# An antibody Fv against a Leptospirillum helix-turn-helix protein

The binder covers a surface of loops and helices on a helix-turn-helix domain-containing protein from Leptospirillum. The loops offer prolines, isoleucines and aromatic rings, while the helices mix charged and nonpolar side chains. All structures and binding outcomes here come from computational prediction, and none has been measured.

Target sequence: MGCEMRKLKEGEIREEDIPLPVGLRIVARKLGVAYETVRFRIKNRQWHKLPPLFRTGPGGDWKCDPRDLDEFVRKMRGGAA

Starting Fv: VH: QVQLVQSGAEVKKPGSSVKVSCKASGGTISIYWISWVRQAPGQGLEWMGWIMSLWGALNYAQKFQGRVIITADESSNTAYMELNSLKSEDTAVYYCAKRARYGYRSSRFYSPNALDIWGQGTMVTVSS VL: DIVLTQTPLSLPVSLGDQASISCRSSQSLLHYNGNNYLHWYLQKPGQSPKLLIYKASNRYSGVPDRFSGSGSGTDFTLKISRVEAEDLGVYFCSQATFYQPVTFGAGTKLELK

Co-folded model of the target and the binder:
Amino acid sequence: MGCEMRKLKEGEIREEDIPLPVGLRIVARKLGVAYETVRFRIKNRQWHKLPPLFRTGPGGDWKCDPRDLDEFVRKMRGGAA
Amino acid sequence: QVQLVQSGAEVKKPGSSVKVSCKASGGTISIYWISWVRQAPGQGLEWMGWIMSLWGALNYAQKFQGRVIITADESSNTAYMELNSLKSEDTAVYYCAKRARYGYRSSRFYSPNALDIWGQGTMVTVSS
Amino acid sequence: DIVLTQTPLSLPVSLGDQASISCRSSQSLLHYNGNNYLHWYLQKPGQSPKLLIYKASNRYSGVPDRFSGSGSGTDFTLKISRVEAEDLGVYFCSQATFYQPVTFGAGTKLELK
């Protein structure tokens, strides 16, 4: 299955198969909290209660790598790290 | 493996601009987090900003906000850093560097934020 | 901004010595996911920095096992068990904890006596 098109291939993970980032509403859904709670945590700089976030340019929206989000959720389910 | 090759040294006058290029080989620039880091002679490392163009991620260090423009061109597989209104204190070696992606296996979900591949550096000298 | 304080700033050694370099952070670098986002780089004379240790204690590919990193939270240490000539240069710690901006320590110059 070599290096064919960048379309999805089952069972294969490569750096070029980077998923799309998710917004705060999906972050909230995955964390099991209200959207407003996520915004509160950002505003109050409670970064330890959030997955890694980044911005889309100066003044842009907050986004999250869904793989970082999955890792964060897994740690929460396995107890506080 | 991935390599980052930067444009050559430049000598500039105060008040002018410089645009440094960083061409990737062995990989696709648009899916990497590319940081720009500079080092004044005899000094430490100073982060200027980063870009991940596939996701439209773009951030500048506050010190450089308003003077720096970081871009990427997927067709040439090249990232760029432009620094405007140059001053003598902007004399430095400018590096581009790629964020590492270790621990990509499904059994461990973490992403290192370290810079694993660095360009060779571009000396920019600002003098009258 | 997160400030990283390295000590010592200069570390004279003889070849074969053990070397120890400290990096102290103004804020905890321990993330909820259990990772410390503290990294170590070596810059040899005339060269670009090279990654040595990522996330406090993980050796980057190709880095000899005489290099080890330790620490958690605010206090981190890089150790070289037996210094070789190729280890000489300036060592930087860096943090990239998702809190902007990325910052570096001032560096520790490892040099021969």

Residues are numbered sequentially along each chain, without an antibody numbering scheme. Each mutant is made from the running best, initially the starting Fv, and compared with it.

## CDR-L3 and neighbouring loops

Heavy-chain L58I with light-chain F98S leaves predicted binding unchanged. In CDR-H2, L58 forms a backbone hydrogen bond with target G57, whereas isoleucine only grazes that loop. In CDR-L3, F98 rests against target P52, and the smaller serine reaches both P52 and W47. The effects may be small or may cancel, and neither mutation is kept.

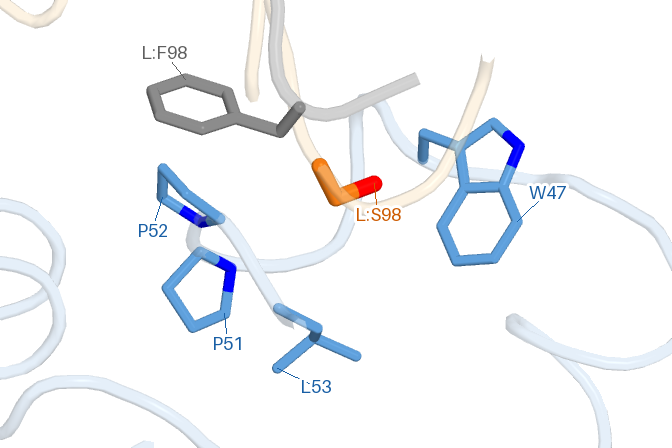
Light-chain F98S near target W47 and P52, with the old side chain gray, the new one orange and target residues blue, as in all close-ups. These views use one predicted model apiece and draw its polar contacts as dashes; the text counts only contacts that most of the models share.

Heavy-chain Y32E with light-chain F98T is also expected to leave affinity about the same. Heavy-chain position 32, in CDR-H1, has no steady target contact as tyrosine or glutamate. Light-chain T98 exchanges target P52 for W47 as the Fv repositions, which suggests that the phenylalanine ring is dispensable. The pair is set aside.

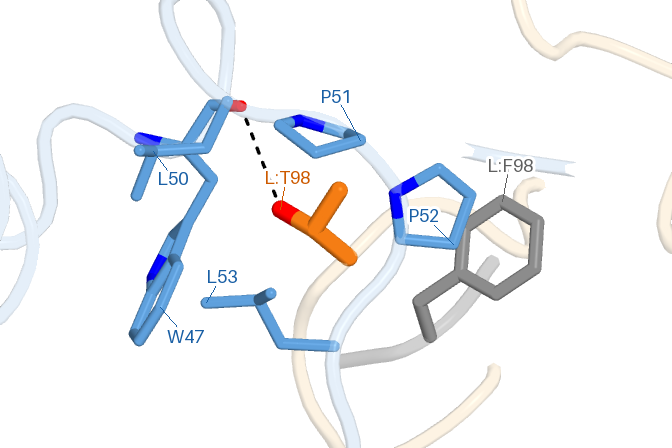
Light-chain F98T beside target W47, P51 and P52.

Heavy-chain F109Y, in CDR-H3, makes no real difference to predicted binding and is dropped. Phenylalanine lies against target E71, while tyrosine finds no stable partner. A ring beside a charged glutamate may contribute little to begin with.

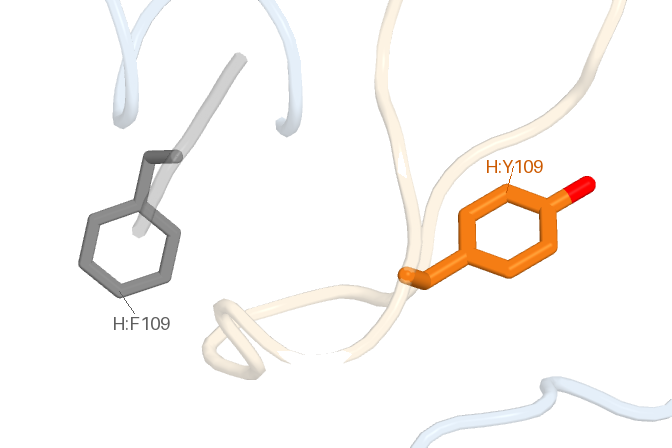
Heavy-chain F109Y, with the old binder laid onto the new pose and no target residue close enough to draw.

For light-chain N33V/F98P, predicted binding is again unchanged. In CDR-L1, valine retains the asparagine's contact with target K75 and adds F72, a suitably nonpolar neighbour. Proline at light-chain 98 still meets target P52, and in an altered pose light-chain Y99 hydrogen-bonds to the target P51 backbone. The added contacts bring no net predicted benefit, so the starting Fv stays.

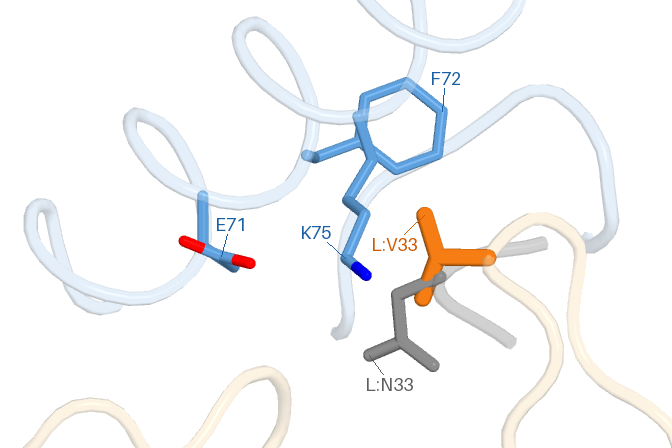
Light-chain N33V with target E71, F72 and K75.

Light-chain F98L has a neutral effect on predicted binding and is not kept. Leucine preserves the nonpolar contact with target P52. The Fv moves, separating heavy-chain R101 from the like-charged target R67 and bringing heavy-chain Y102 against R67, but light-chain Y32 loses target M76.

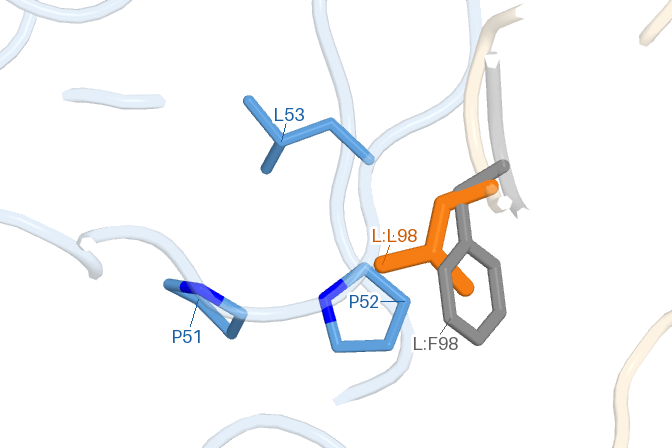
Light-chain F98L near target P51, P52 and L53.

## CDR-H2 and the third loops of both chains

Heavy-chain W55K is predicted to weaken binding greatly and is rejected. This CDR-H2 tryptophan sits among target I18, P21, F54 and D65 and hydrogen-bonds to the P19 backbone. With lysine, no reliable complex is modelled. Although lysine could in principle pair with target D65, a thin, charged chain probably cannot replace a broad ring in this largely nonpolar site.

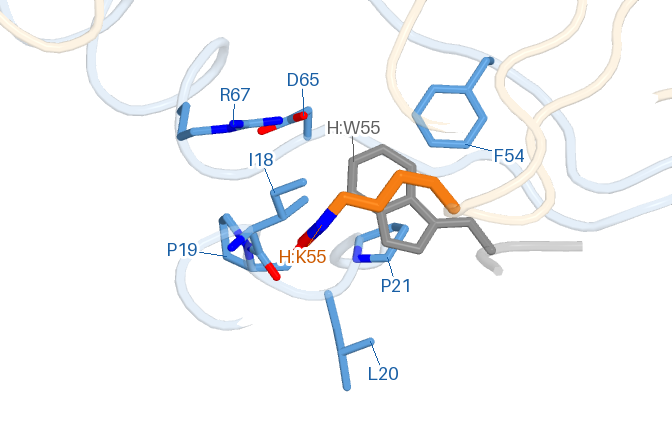
Heavy-chain W55K among target I18, P19, P21, F54 and D65.

Predicted binding is unchanged by heavy-chain Y110G, which is not retained. Tyrosine and glycine alike only brush target E71. Removing the whole side chain at no apparent cost suggests that this CDR-H3 position carries little load in this pose.

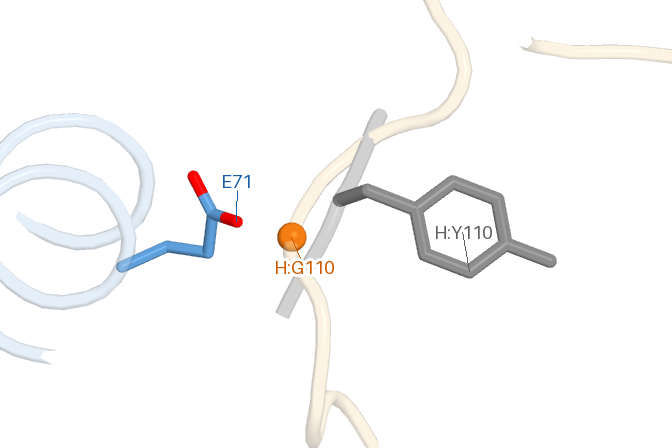
Heavy-chain Y110G beside target E71.

Light-chain F98Y is predicted to strengthen binding and becomes the running best. Tyrosine meets target P52 just as phenylalanine does, but the Fv settles differently: heavy-chain L54, R101 and Y102 gain contacts with target E15, I13 and R67, respectively. Serine, threonine, proline and leucine all appear in neutral mutants here, so a ring bearing a hydroxyl may favor this placement. The local contacts do not show how.

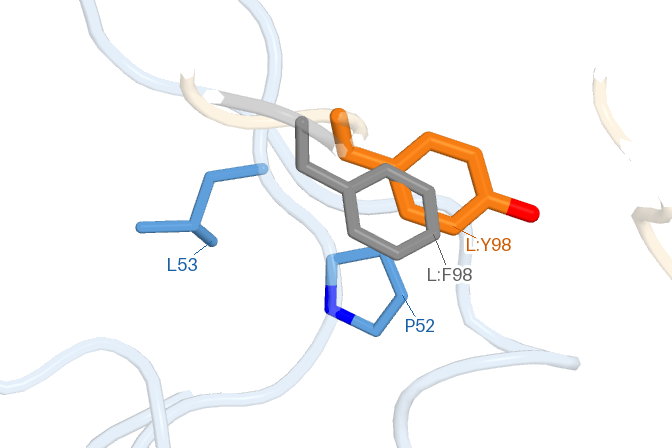
Light-chain F98Y next to target P52 and L53.

Heavy-chain R101Y is expected to leave affinity much as it is, and this mutant is set aside. The CDR-H3 arginine forms a salt bridge with target E10 and leans on I13. Tyrosine gives up the charge pair but keeps I13, and light-chain Q100 picks up target W47. Nonpolar contact may be compensating for the lost salt bridge.

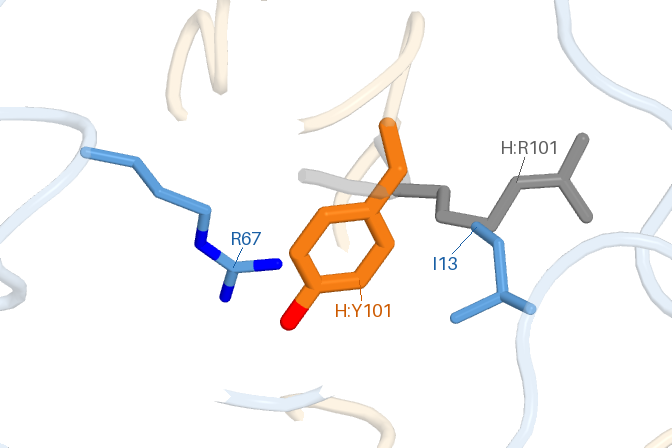
Heavy-chain R101Y near target I13 and R67, with the old binder laid onto the new pose.

Heavy-chain L58H with light-chain Y99W is expected to reduce affinity. In the running best, heavy-chain L58 makes backbone hydrogen bonds with target R55 and G57, while light-chain Y99, in CDR-L3, contacts target W47 and P52 and hydrogen-bonds to the L50 backbone. In the displaced mutant, histidine only skims target residues 55–57 and tryptophan hardly reaches L53. Both sites loosen, so neither mutation can be singled out, and both are discarded.

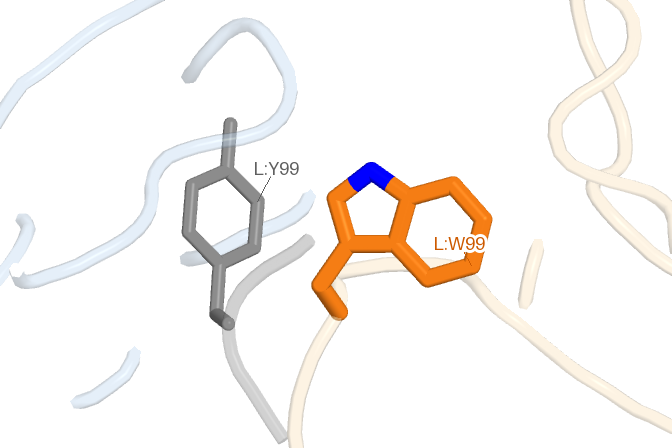
Light-chain Y99W, with the old binder laid onto the new pose and no target residue within drawing range.

With heavy-chain W55F, predicted binding is reduced, so tryptophan stays. Phenylalanine still touches target I18, P21, F54 and D65, but it has no donor for the hydrogen bond to P19, and the pose changes. The missing bond, the smaller ring or both may be responsible. A new salt bridge from heavy-chain R99 to target D68 does not make up the difference.

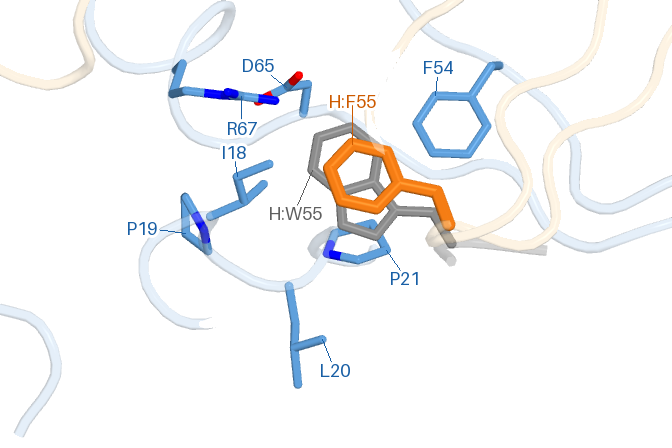
Heavy-chain W55F surrounded by target I18, P19, P21, F54 and D65.

Heavy-chain R101Y/P112R is expected to enhance affinity, and both mutations enter the running best. Y101 gives up the salt bridge to target E10, lies against G11 and I13, and forms a backbone hydrogen bond with G11. Heavy-chain Y32 now reaches target I13 too. Heavy-chain P112 has no steady contact, and its replacement only brushes target E10. Since R101Y alone is neutral, the gain seems to need P112R, alone or in combination. Removing proline's backbone constraint may let CDR-H3 settle more closely.

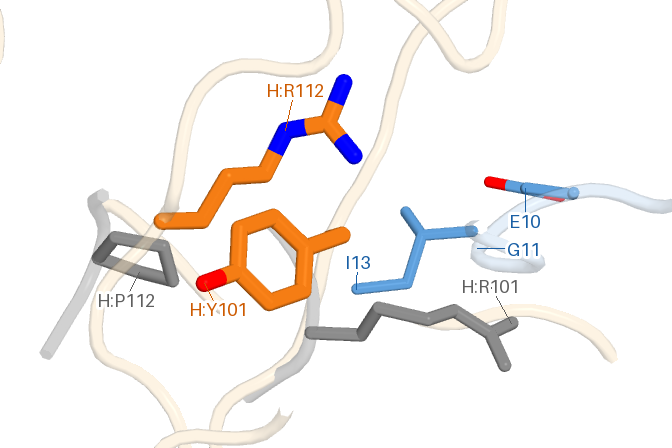
Heavy-chain R101Y/P112R with target E10, G11 and I13.

## The heavy-chain loops around target I13, I18 and F54

Heavy-chain W55Y is predicted to weaken binding sharply and is rejected. Tyrosine keeps all of tryptophan's partners, including the hydrogen bond to target P19, yet the Fv shifts and heavy-chain Y32 leaves target I13. The local contacts do not explain so large a loss. Taken with the lysine and phenylalanine mutants, it suggests that the size and shape of the indole matter beyond its hydrogen bond.

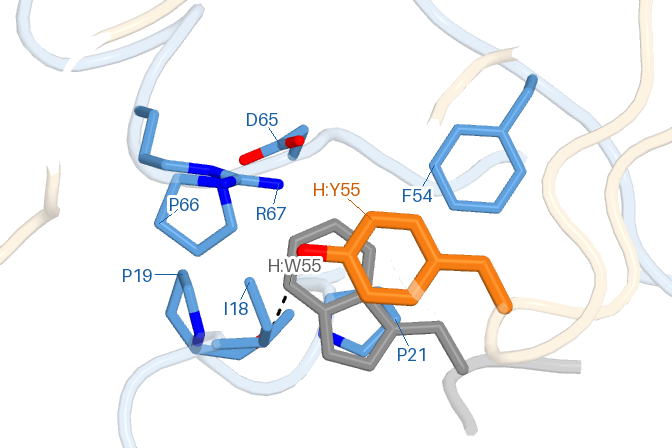
Heavy-chain W55Y among target I18, P19, P21, F54 and D65.

Predicted binding is greatly reduced by heavy-chain Y32K, which is also discarded. Tyrosine covers the nonpolar target I13, whereas lysine has no steady partner. The Fv moves so that CDR-L1 gains target H48, while heavy-chain L58 and Y60 lose target G57 and P58. Glutamate was tolerated here before the I13 contact existed, so the position may matter only in the newer arrangement, or positive charge may be particularly unwelcome.

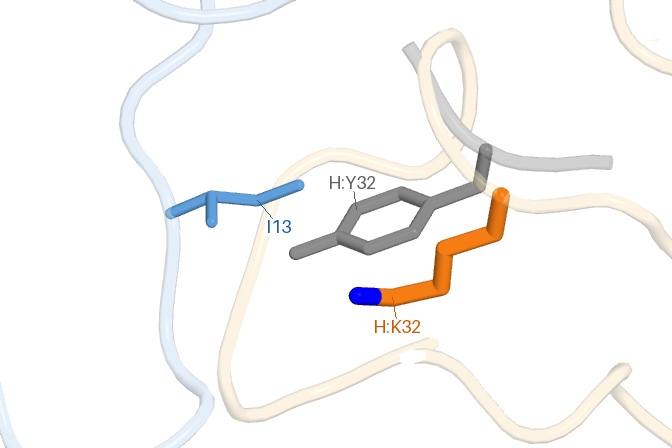
Heavy-chain Y32K beside target I13.

Heavy-chain W55Y/G56S is expected to reduce affinity markedly and is not kept. Y55 retains tryptophan's contacts and adds a hydrogen bond to target D65. Serine, like the glycine it replaces, only grazes target residues 55–57. In the rearranged complex, heavy-chain L58 loses its backbone bonds to target R55 and G57. W55Y alone already causes a large predicted loss, and serine does not rescue it.

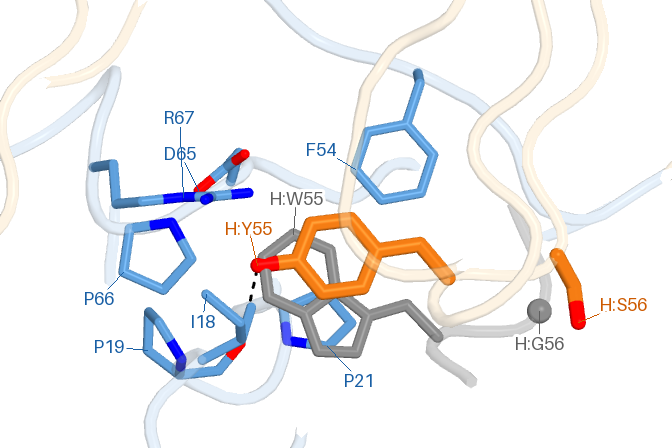
Heavy-chain W55Y/G56S near target I18, P19, F54 and D65.

Heavy-chain R112H leaves predicted binding about level, so arginine stays. Histidine loses the faint contact with target E10, but as the Fv moves, heavy-chain K98 forms a salt bridge with that glutamate. Arginine itself thus seems unnecessary, which fits the idea that removing proline is what helps.

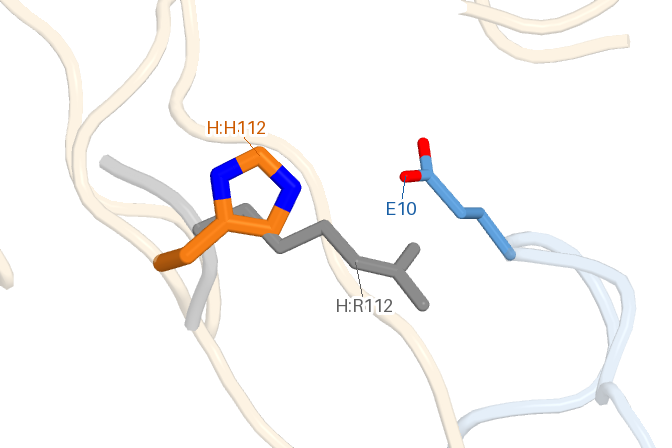
Heavy-chain R112H near target E10.

## CDR-H1 and CDR-L1

Heavy-chain W33I with light-chain Y32R is predicted to weaken binding severely, and the pair is rejected. Heavy-chain W33 lies against target F54, and light-chain Y32 against target P52, F72 and K75. Without them, the mutant cannot be placed on the target with confidence. Isoleucine offers less surface than an indole, and arginine could be repelled by K75, but their separate effects are unknown.

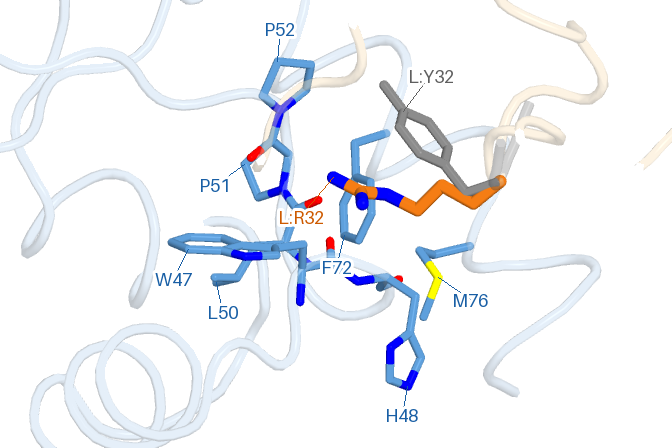
Light-chain Y32R near target W47, P52 and F72, with the mutant laid onto the earlier design's pose.

Predicted binding is improved by light-chain H31Q, which joins the running best. Histidine makes only glancing contact with target P52, and glutamine has no steady contact at all. However, the neighbouring light-chain Y32 gains a hydrogen bond to target E71. The benefit is probably indirect, with the flexible glutamine letting CDR-L1 present that tyrosine better.

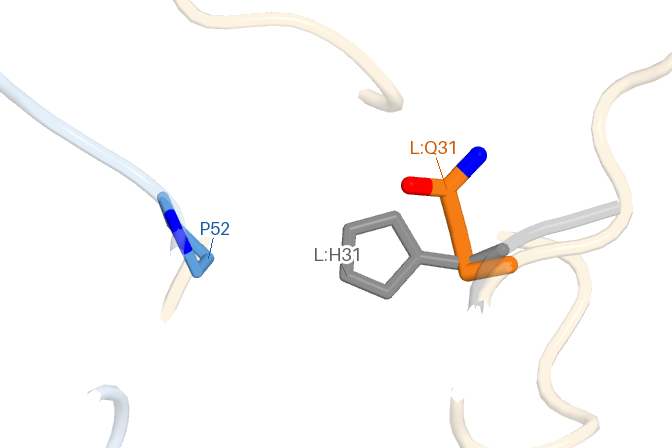
Light-chain H31Q beside target P52.

## The whole interface

The best design overall carries heavy-chain R101Y/P112R and light-chain H31Q/F98Y. Its predicted binding is far better than that of the starting Fv, and its modelled interface is moderately confident.

Final Fv: VH: QVQLVQSGAEVKKPGSSVKVSCKASGGTISIYWISWVRQAPGQGLEWMGWIMSLWGALNYAQKFQGRVIITADESSNTAYMELNSLKSEDTAVYYCAKRAYYGYRSSRFYSRNALDIWGQGTMVTVSS VL: DIVLTQTPLSLPVSLGDQASISCRSSQSLLQYNGNNYLHWYLQKPGQSPKLLIYKASNRYSGVPDRFSGSGSGTDFTLKISRVEAEDLGVYFCSQATYYQPVTFGAGTKLELK

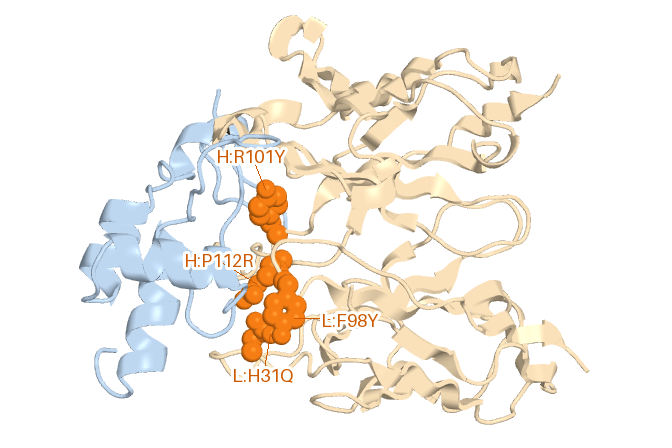
The whole final complex, with the target pale blue, the binder pale orange and side chains that differ from the start as orange spheres.

Above all, the predictions favor tryptophan at heavy-chain 55, set among target I18, P21, F54 and D65 and hydrogen-bonded to P19. Nearby, they favor keeping heavy-chain W33 against target F54 and heavy-chain L58 bonded to the backbone of target R55 and G57, although these positions were changed only in pairs. Around target I13, they favor tyrosines at heavy-chain 32 and 101, together with arginine or histidine in place of heavy-chain P112.

On the light chain, the predictions favor tyrosine at 98, which ends up against target W47, and glutamine at 31. They also support keeping light-chain Y32 against target P52, E71, F72 and K75, and light-chain Y99, finally beside target L53 and W62, again on evidence from paired mutations. Heavy-chain 109 and 110 appear tolerant, at least in the starting Fv.

The changes to avoid, according to the predictions, are smaller rings or lysine at heavy-chain 55, lysine at heavy-chain 32, and the paired replacements that disturb the CDR-H2 backbone bonds or remove aromatic contacts. This target appears to favor well-fitted rings and backbone hydrogen bonds, and a new salt bridge does not by itself improve predicted binding.